# Design review: a helical minibinder against an Asgard peroxiredoxin

The starting design is an 87-residue minibinder that lays its first and second helices against a thioredoxin-dependent peroxiredoxin from the Asgard group. Nobody has measured binding here, and every structure and outcome is a computed prediction.

Target sequence: MLKIGHKAPDFTTTTESGETVKLSSFKGKKIFLYFYPKDNTSGCQAEACSIRDSYNVFEKSDIPVFGVSGGTEKSHNSFKEKNNLPFPLLMDEEFKIAKLYNVYQKKSMYGKEYMGIERTTFLIDEKGIIEGIFGGSEGIEKVKTKEHADQVIKFWDLKL

Starting design: QPPKDPKAEKRYRKRARKELKRHLKEAKRRLNKKKISEERKRAKRREMNRLAVEIYQKMVDNYKKGKKDMDKLLKEFRKQLDKIEKK

Helix 2 supplies most of the interface. At one end, binder Arg42 and Arg45 form salt bridges with target Asp157, while binder Arg46 rests against target Trp156. In the middle, binder Asn49 hydrogen-bonds to the backbone of target Lys154 and Phe155, and binder Arg50 pairs with target Glu131. Further along, the binder's Val53, Tyr56 and Gln57 cover the target loops that carry Ile4 and Ile140, and binder Asp61 pairs with target Lys3.

From helix 1, Arg13, Arg17 and Leu20 meet the target loop at Ser137 and Ile140. Binder Lys10 and Lys21 sit near like charges, the target's Lys142 and Lys144. Each mutant is made from the best design so far, the incumbent, and judged against it.

## 1. R42E

Predicted affinity for R42E shows a steep decline from the incumbent. In helix 2, Arg42 forms a salt bridge with target Asp157, hydrogen-bonds to its backbone and lies against target Lys159. With glutamate there, the binder cannot be placed reliably, so there are no new contacts to read. Repulsion between the new carboxylate and Asp157 is the likely cause, and the swap is dropped.

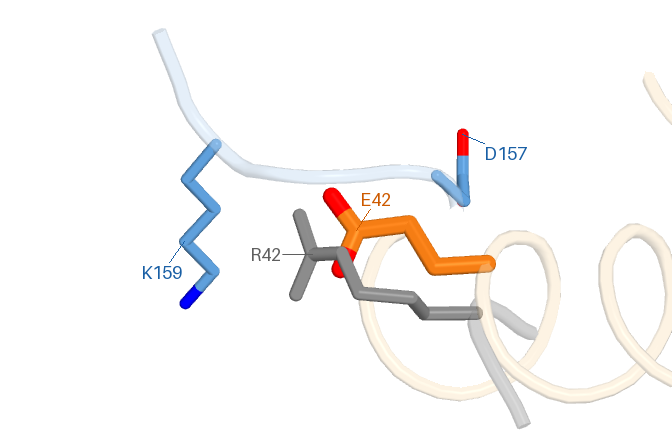
R42E beside target Asp157 and Lys159, with the old side chain in gray, the new one in orange and target residues in blue. These views use one predicted model apiece and draw its polar contacts as dashes; a bond that most other predictions lack is treated as absent in the text.

## 2. D61P

Basically, D61P leaves predicted binding where it is. Binder Asp61, late in helix 2, has a salt bridge to target Lys3, which proline only grazes. Elsewhere, binder Arg17 and Arg42 gain hydrogen bonds to the backbone of target Gly139 and Leu158, respectively. These may offset the loss, or the salt bridge may simply be worth little. Proline usually disturbs a helix, yet no net cost shows here. The starting design remains the incumbent.

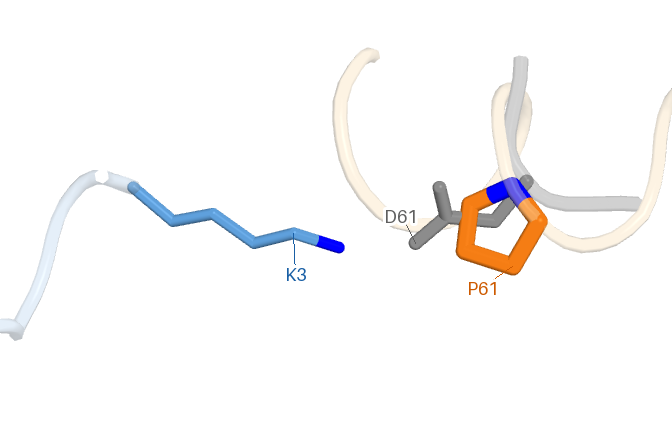
The D61P swap, shown with target Lys3.

## 3. N49A

With N49A, the binder is predicted to hold the target far less firmly. Midway along helix 2, Asn49 bonds to the backbone of Lys154 and Phe155 near the end of a target helix. Alanine has no amide to make those bonds, and the mutant yields no trustworthy bound arrangement. This suggests that the asparagine helps fix the binder in position, and it stays.

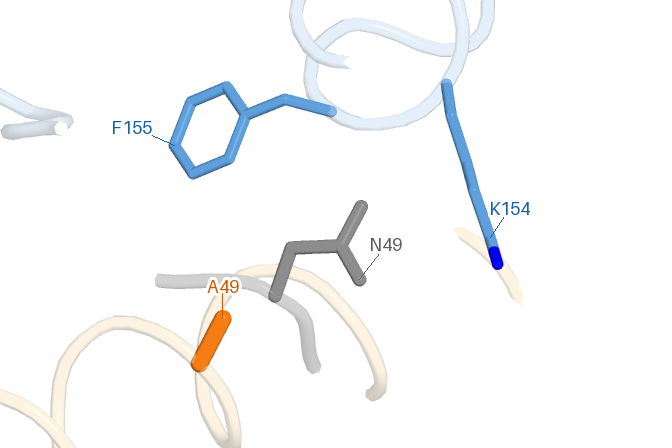
The N49A swap, shown with target Lys154 and Phe155.

## 4. V53A

Predicted affinity for V53A shows a large improvement over the incumbent. Valine at this helix 2 position presses on target Ile4 and Ile140, whereas alanine only brushes them and target Phe155. Binder Gln57 gains a hydrogen bond to the backbone of target Glu138, and binder Arg42 gains one to that of target Leu158. Helix 1 gives up some packing, by Arg13 on target Ser137 and by Leu20 on target Ile140.

A smaller side chain may let helix 2 settle into a better position for its neighbors. Alanine also suits a helix better than branched valine does, which could contribute. V53A is carried forward in the new incumbent.

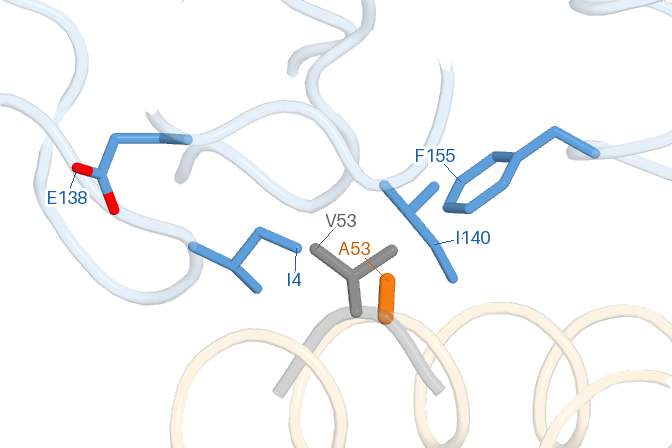
The V53A swap among target Ile4, Glu138, Ile140 and Phe155.

## 5. R42K

R42K pushes predicted binding sharply downward. Lysine still touches target Asp157, but it lacks arginine's salt bridge, its bonds to the backbone of target Asp157 and Leu158, and its contact with target Lys159. Binder Arg46 shifts from target Trp156 to a salt bridge with target Glu131, and binder Asn49 loses its bond to target Lys154. Positive charge alone seems insufficient, probably because arginine's broad guanidinium group can engage several acceptors at once. Arg42 is retained.

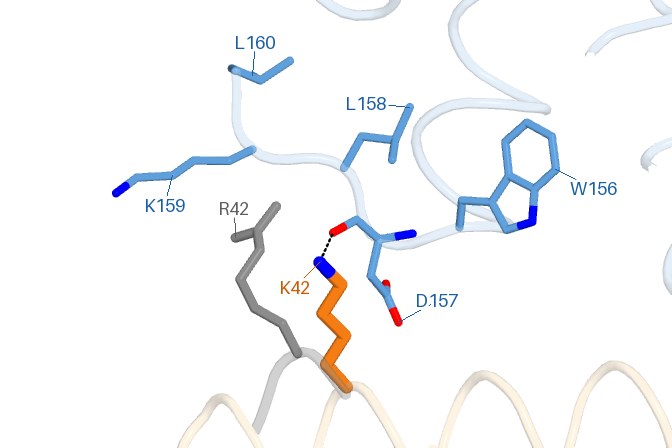
The R42K swap beside the target stretch from Trp156 to Leu160.

## 6. A52Q

With A52Q, the binder is expected to hold the target less firmly. Both alanine and glutamine at this helix 2 position only skim target Ile140, so the extra length buys no packing. Binder Arg17 gains bonds to the backbone of target Gly136 and Gly139, and binder Arg13 trades its hydrogen bond to target Ser137 for simple contact. Meanwhile binder Arg42 lets go of target Leu158 and Lys159. The larger residue may shift the binder's seating, though its own contacts do not explain the decline. Ala52 stays.

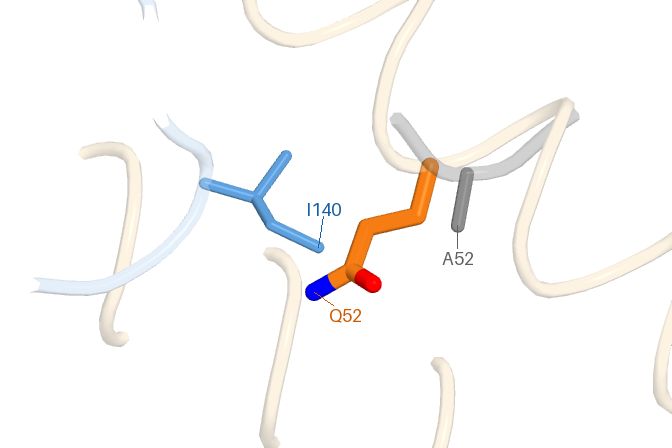
The A52Q swap, shown with target Ile140.

## 7. N49D

Computed affinity for N49D falls far below the incumbent's. Aspartate has nearly the shape of asparagine, yet it keeps no lasting contact with target Lys154 or Phe155. Binder Arg42 also loses its bonds to the backbone of target Asp157 and Leu158, and new backbone bonds from binder Arg17 do not make up the difference. A plausible reading is that the target presents carbonyl oxygens here, which welcome an amide donor and repel a carboxylate. The swap is discarded.

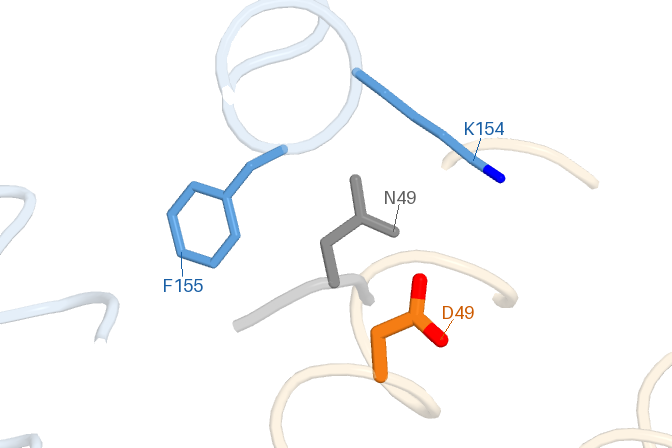
The N49D swap, shown with target Lys154 and Phe155.

## 8. N49A on the Ala53 background

N49A, now made alongside Ala53, again drives predicted binding far downward. This time the contacts can be read: alanine still lies against target Phe155, but the bonds to the target backbone are gone. Binder Gln57 also loses its bond to target Glu138, and binder Lys21 comes near the like charge of target Lys144. Touching Phe155 appears to be no substitute for hydrogen bonding, and the incumbent stands.

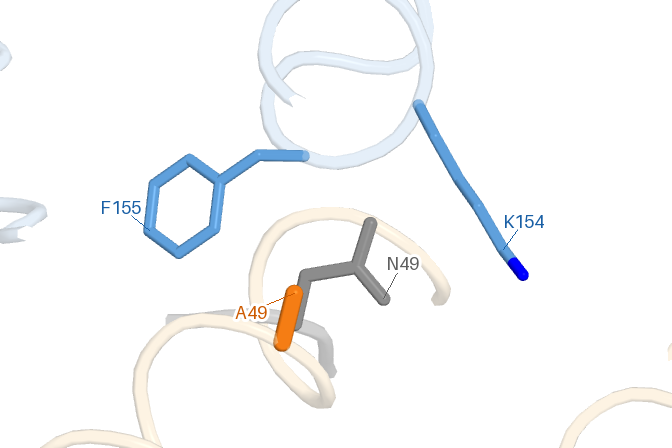
The N49A swap next to target Lys154 and Phe155.

## 9. R46E

With R46E, the modelled binder holds the target much less firmly. Arg46 in helix 2 lies along target Trp156 and Asp157, and the glutamate mutant finds no dependable placement. Although this arginine makes no salt bridge in the incumbent, target Asp157 and Glu131 are both nearby, so an added negative charge is probably repelled. Arg46 is kept.

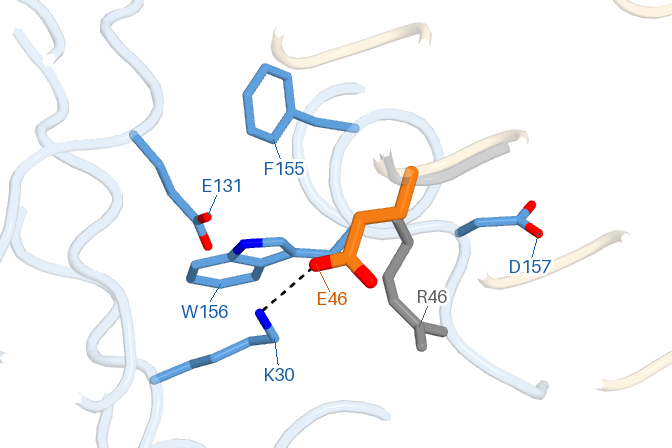
The R46E swap with target Lys30, Glu131, Phe155, Trp156 and Asp157.

## 10. Q57D

Predicted affinity for Q57D shows a large decline from the incumbent. From helix 2, Gln57 spans separate target loops, resting against Lys3 and Ile4 and hydrogen-bonding to the backbone of Ile4 and Glu138. The mutant's position on the target is too uncertain to interpret. Aspartate is shorter and its side chain cannot donate a hydrogen bond, so it probably fails to bridge the gap, and its charge may also clash with target Glu138. Gln57 stays.

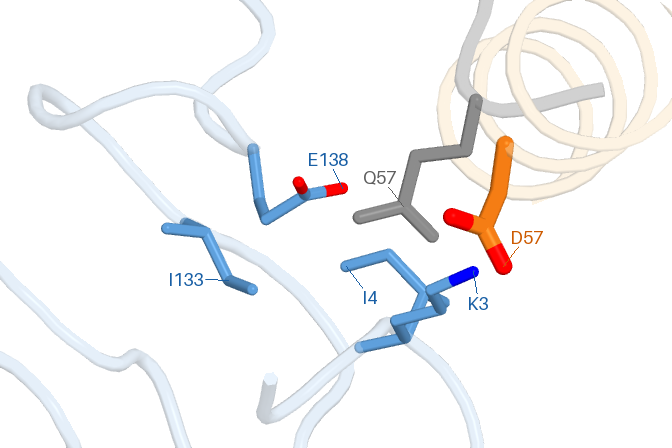
The Q57D swap with target Lys3, Ile4, Ile133 and Glu138.

## 11. R15Q

Basically, R15Q moves predicted binding neither up nor down. Neither arginine nor glutamine at this helix 1 position makes a persistent contact with the target, which likely explains why removing the charge matters so little. The incumbent is unchanged.

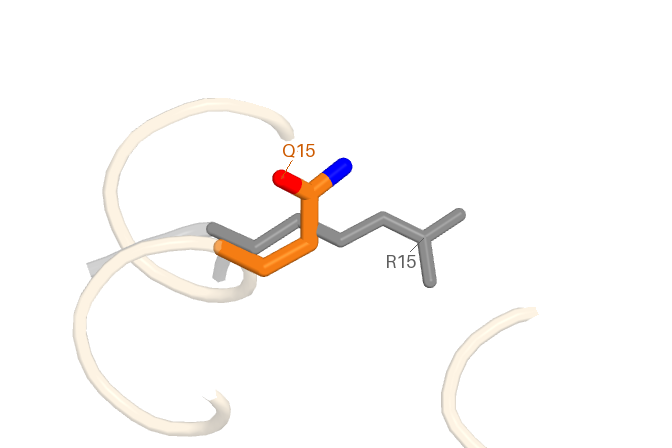
The R15Q swap, with no target residue near enough to draw.

## 12. N49W

With N49W, the binder's predicted hold on the target is far weaker. Tryptophan lies against target Ile140 and Phe155 but makes none of asparagine's backbone hydrogen bonds. Binder Arg42 also loses its bonds to the backbone of target Asp157 and Leu158 and its contact with target Lys159. The bulky ring may displace that end of helix 2, and the added hydrophobic contact apparently cannot pay for the lost bonds. The swap is dropped.

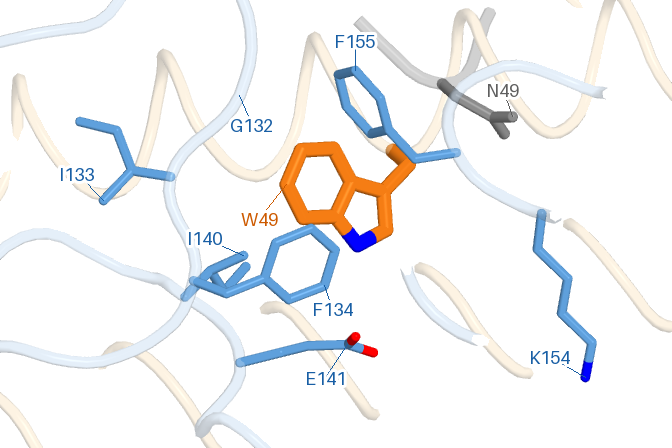
The N49W swap among target residues including Ile133, Ile140, Lys154 and Phe155.

## 13. Y56W

Modelled affinity for Y56W drops far below the incumbent's. Tyr56 in helix 2 rests on the target loop at Gly139 and Ile140. Tryptophan keeps the Ile140 contact and hydrogen-bonds to the Gly139 backbone. Binder Arg46 gains a bond to the backbone of target Trp156 and binder Lys64 a salt bridge to target Glu138, while binder Gln57 loses its bond to the Glu138 backbone.

That loss may matter, or the larger ring may fit the loop poorly, but the contacts do not clearly account for so large a drop. Tyr56 remains.

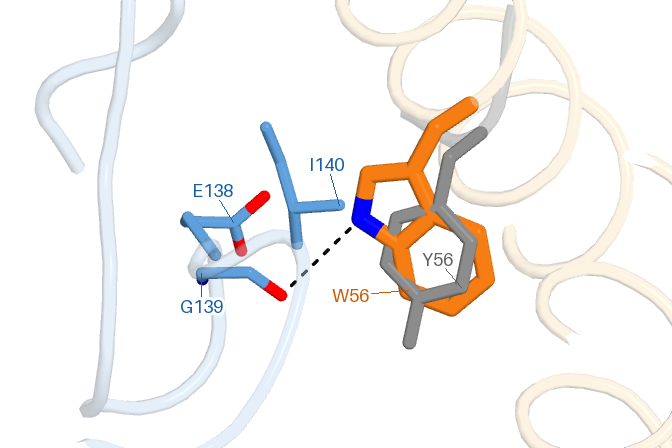
The Y56W swap beside target Glu138, Gly139 and Ile140.

## 14. N49K

N49K sends predicted binding steeply downward. No reliable complex emerges once lysine replaces the amide that bonds to target Lys154 and Phe155. Lysine can donate hydrogen bonds, but it is longer, more flexible and charged, so the site seems to demand a particular reach and geometry as well as a donor. Asn49 is kept.

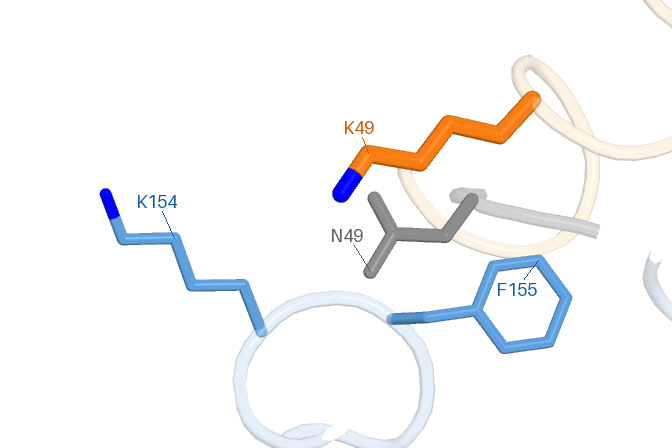
The N49K swap, shown with target Lys154 and Phe155.

## 15. K64R

With K64R, the binder is predicted to hold the target more firmly. Lys64, at the far end of helix 2, has no stable target contact in the incumbent. Arginine hydrogen-bonds to target Ser137 and forms a salt bridge with target Glu138, although it also approaches the positive charge of target Lys3. Binder Arg17 gains bonds to the backbone of target Gly139 and Ile140, while binder Arg13 exchanges its backbone bond to target Ser137 for packing.

Arginine's reach and spread of donors probably secure this loop well enough to outweigh the repulsion. K64R joins V53A in the incumbent.

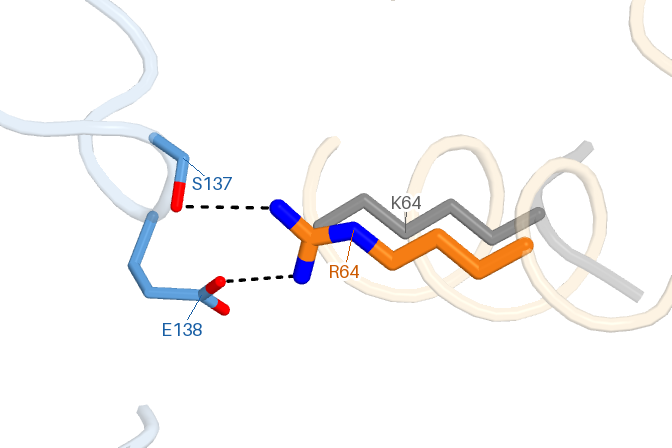
The K64R swap beside target Ser137 and Glu138.

## 16. A43K

Predicted affinity for A43K shows no real departure from the incumbent. Although position 43 adjoins Arg42 in helix 2, neither alanine nor lysine there engages the target consistently. Successive helix residues point in different directions, so this one probably faces away from the interface. The swap is not kept.

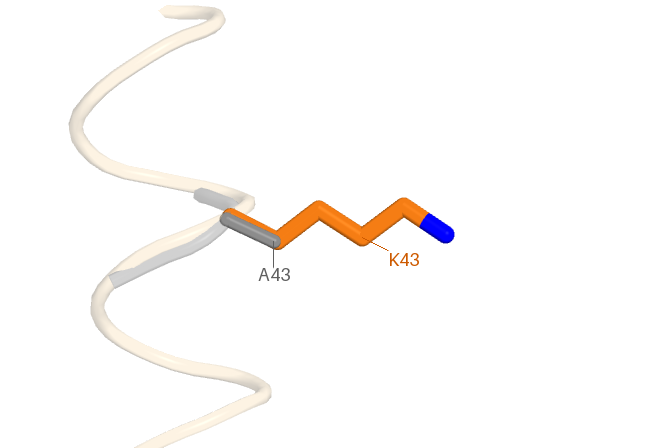
The A43K swap, with no target residue near enough to draw.

## The resulting design and what the target favors

The best design overall carries V53A and K64R. Its interface is modelled with confidence, and its predicted binding is far better than that of the start.

Final design: QPPKDPKAEKRYRKRARKELKRHLKEAKRRLNKKKISEERKRAKRREMNRLAAEIYQKMVDNYRKGKKDMDKLLKEFRKQLDKIEKK

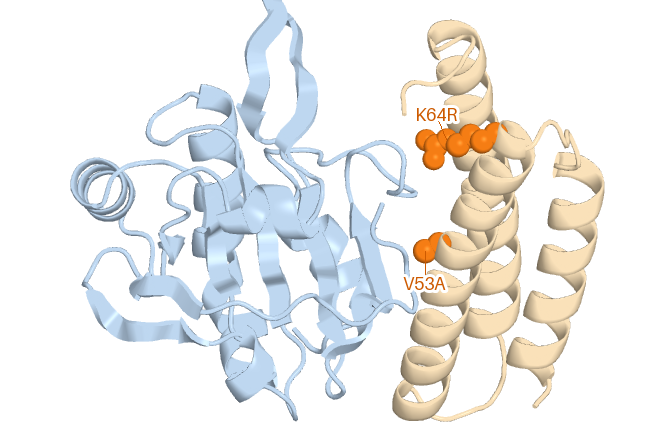
The whole final complex, with the target in pale blue, the binder in pale orange and the side chains changed by V53A and K64R as orange spheres.

The predictions favor a helix that hydrogen-bonds to the target's exposed backbone and meets its acidic residues with arginine. Binder position 42 prefers arginine to lysine or glutamate opposite target Asp157, and position 64 prefers it to lysine opposite target Ser137 and Glu138. Binder position 46 favors arginine over glutamate alongside target Trp156 and Asp157. Between these ends, neutral amides appear to anchor the helix: Asn49 on the backbone of target Lys154 and Phe155, and Gln57 on that of target Ile4 and Glu138. The salt bridges from binder Arg45 and Arg50 are present in the final design too, but no swap tests their worth.

Facing target Ile140, the predictions favor the smaller option tried at each binder position, with alanine at 52 and 53 and tyrosine at 56. They argue against added bulk there, against acidic side chains at binder positions 42, 46, 49 and 57, and against trading the Asn49 amide for a smaller, aromatic or positively charged side chain.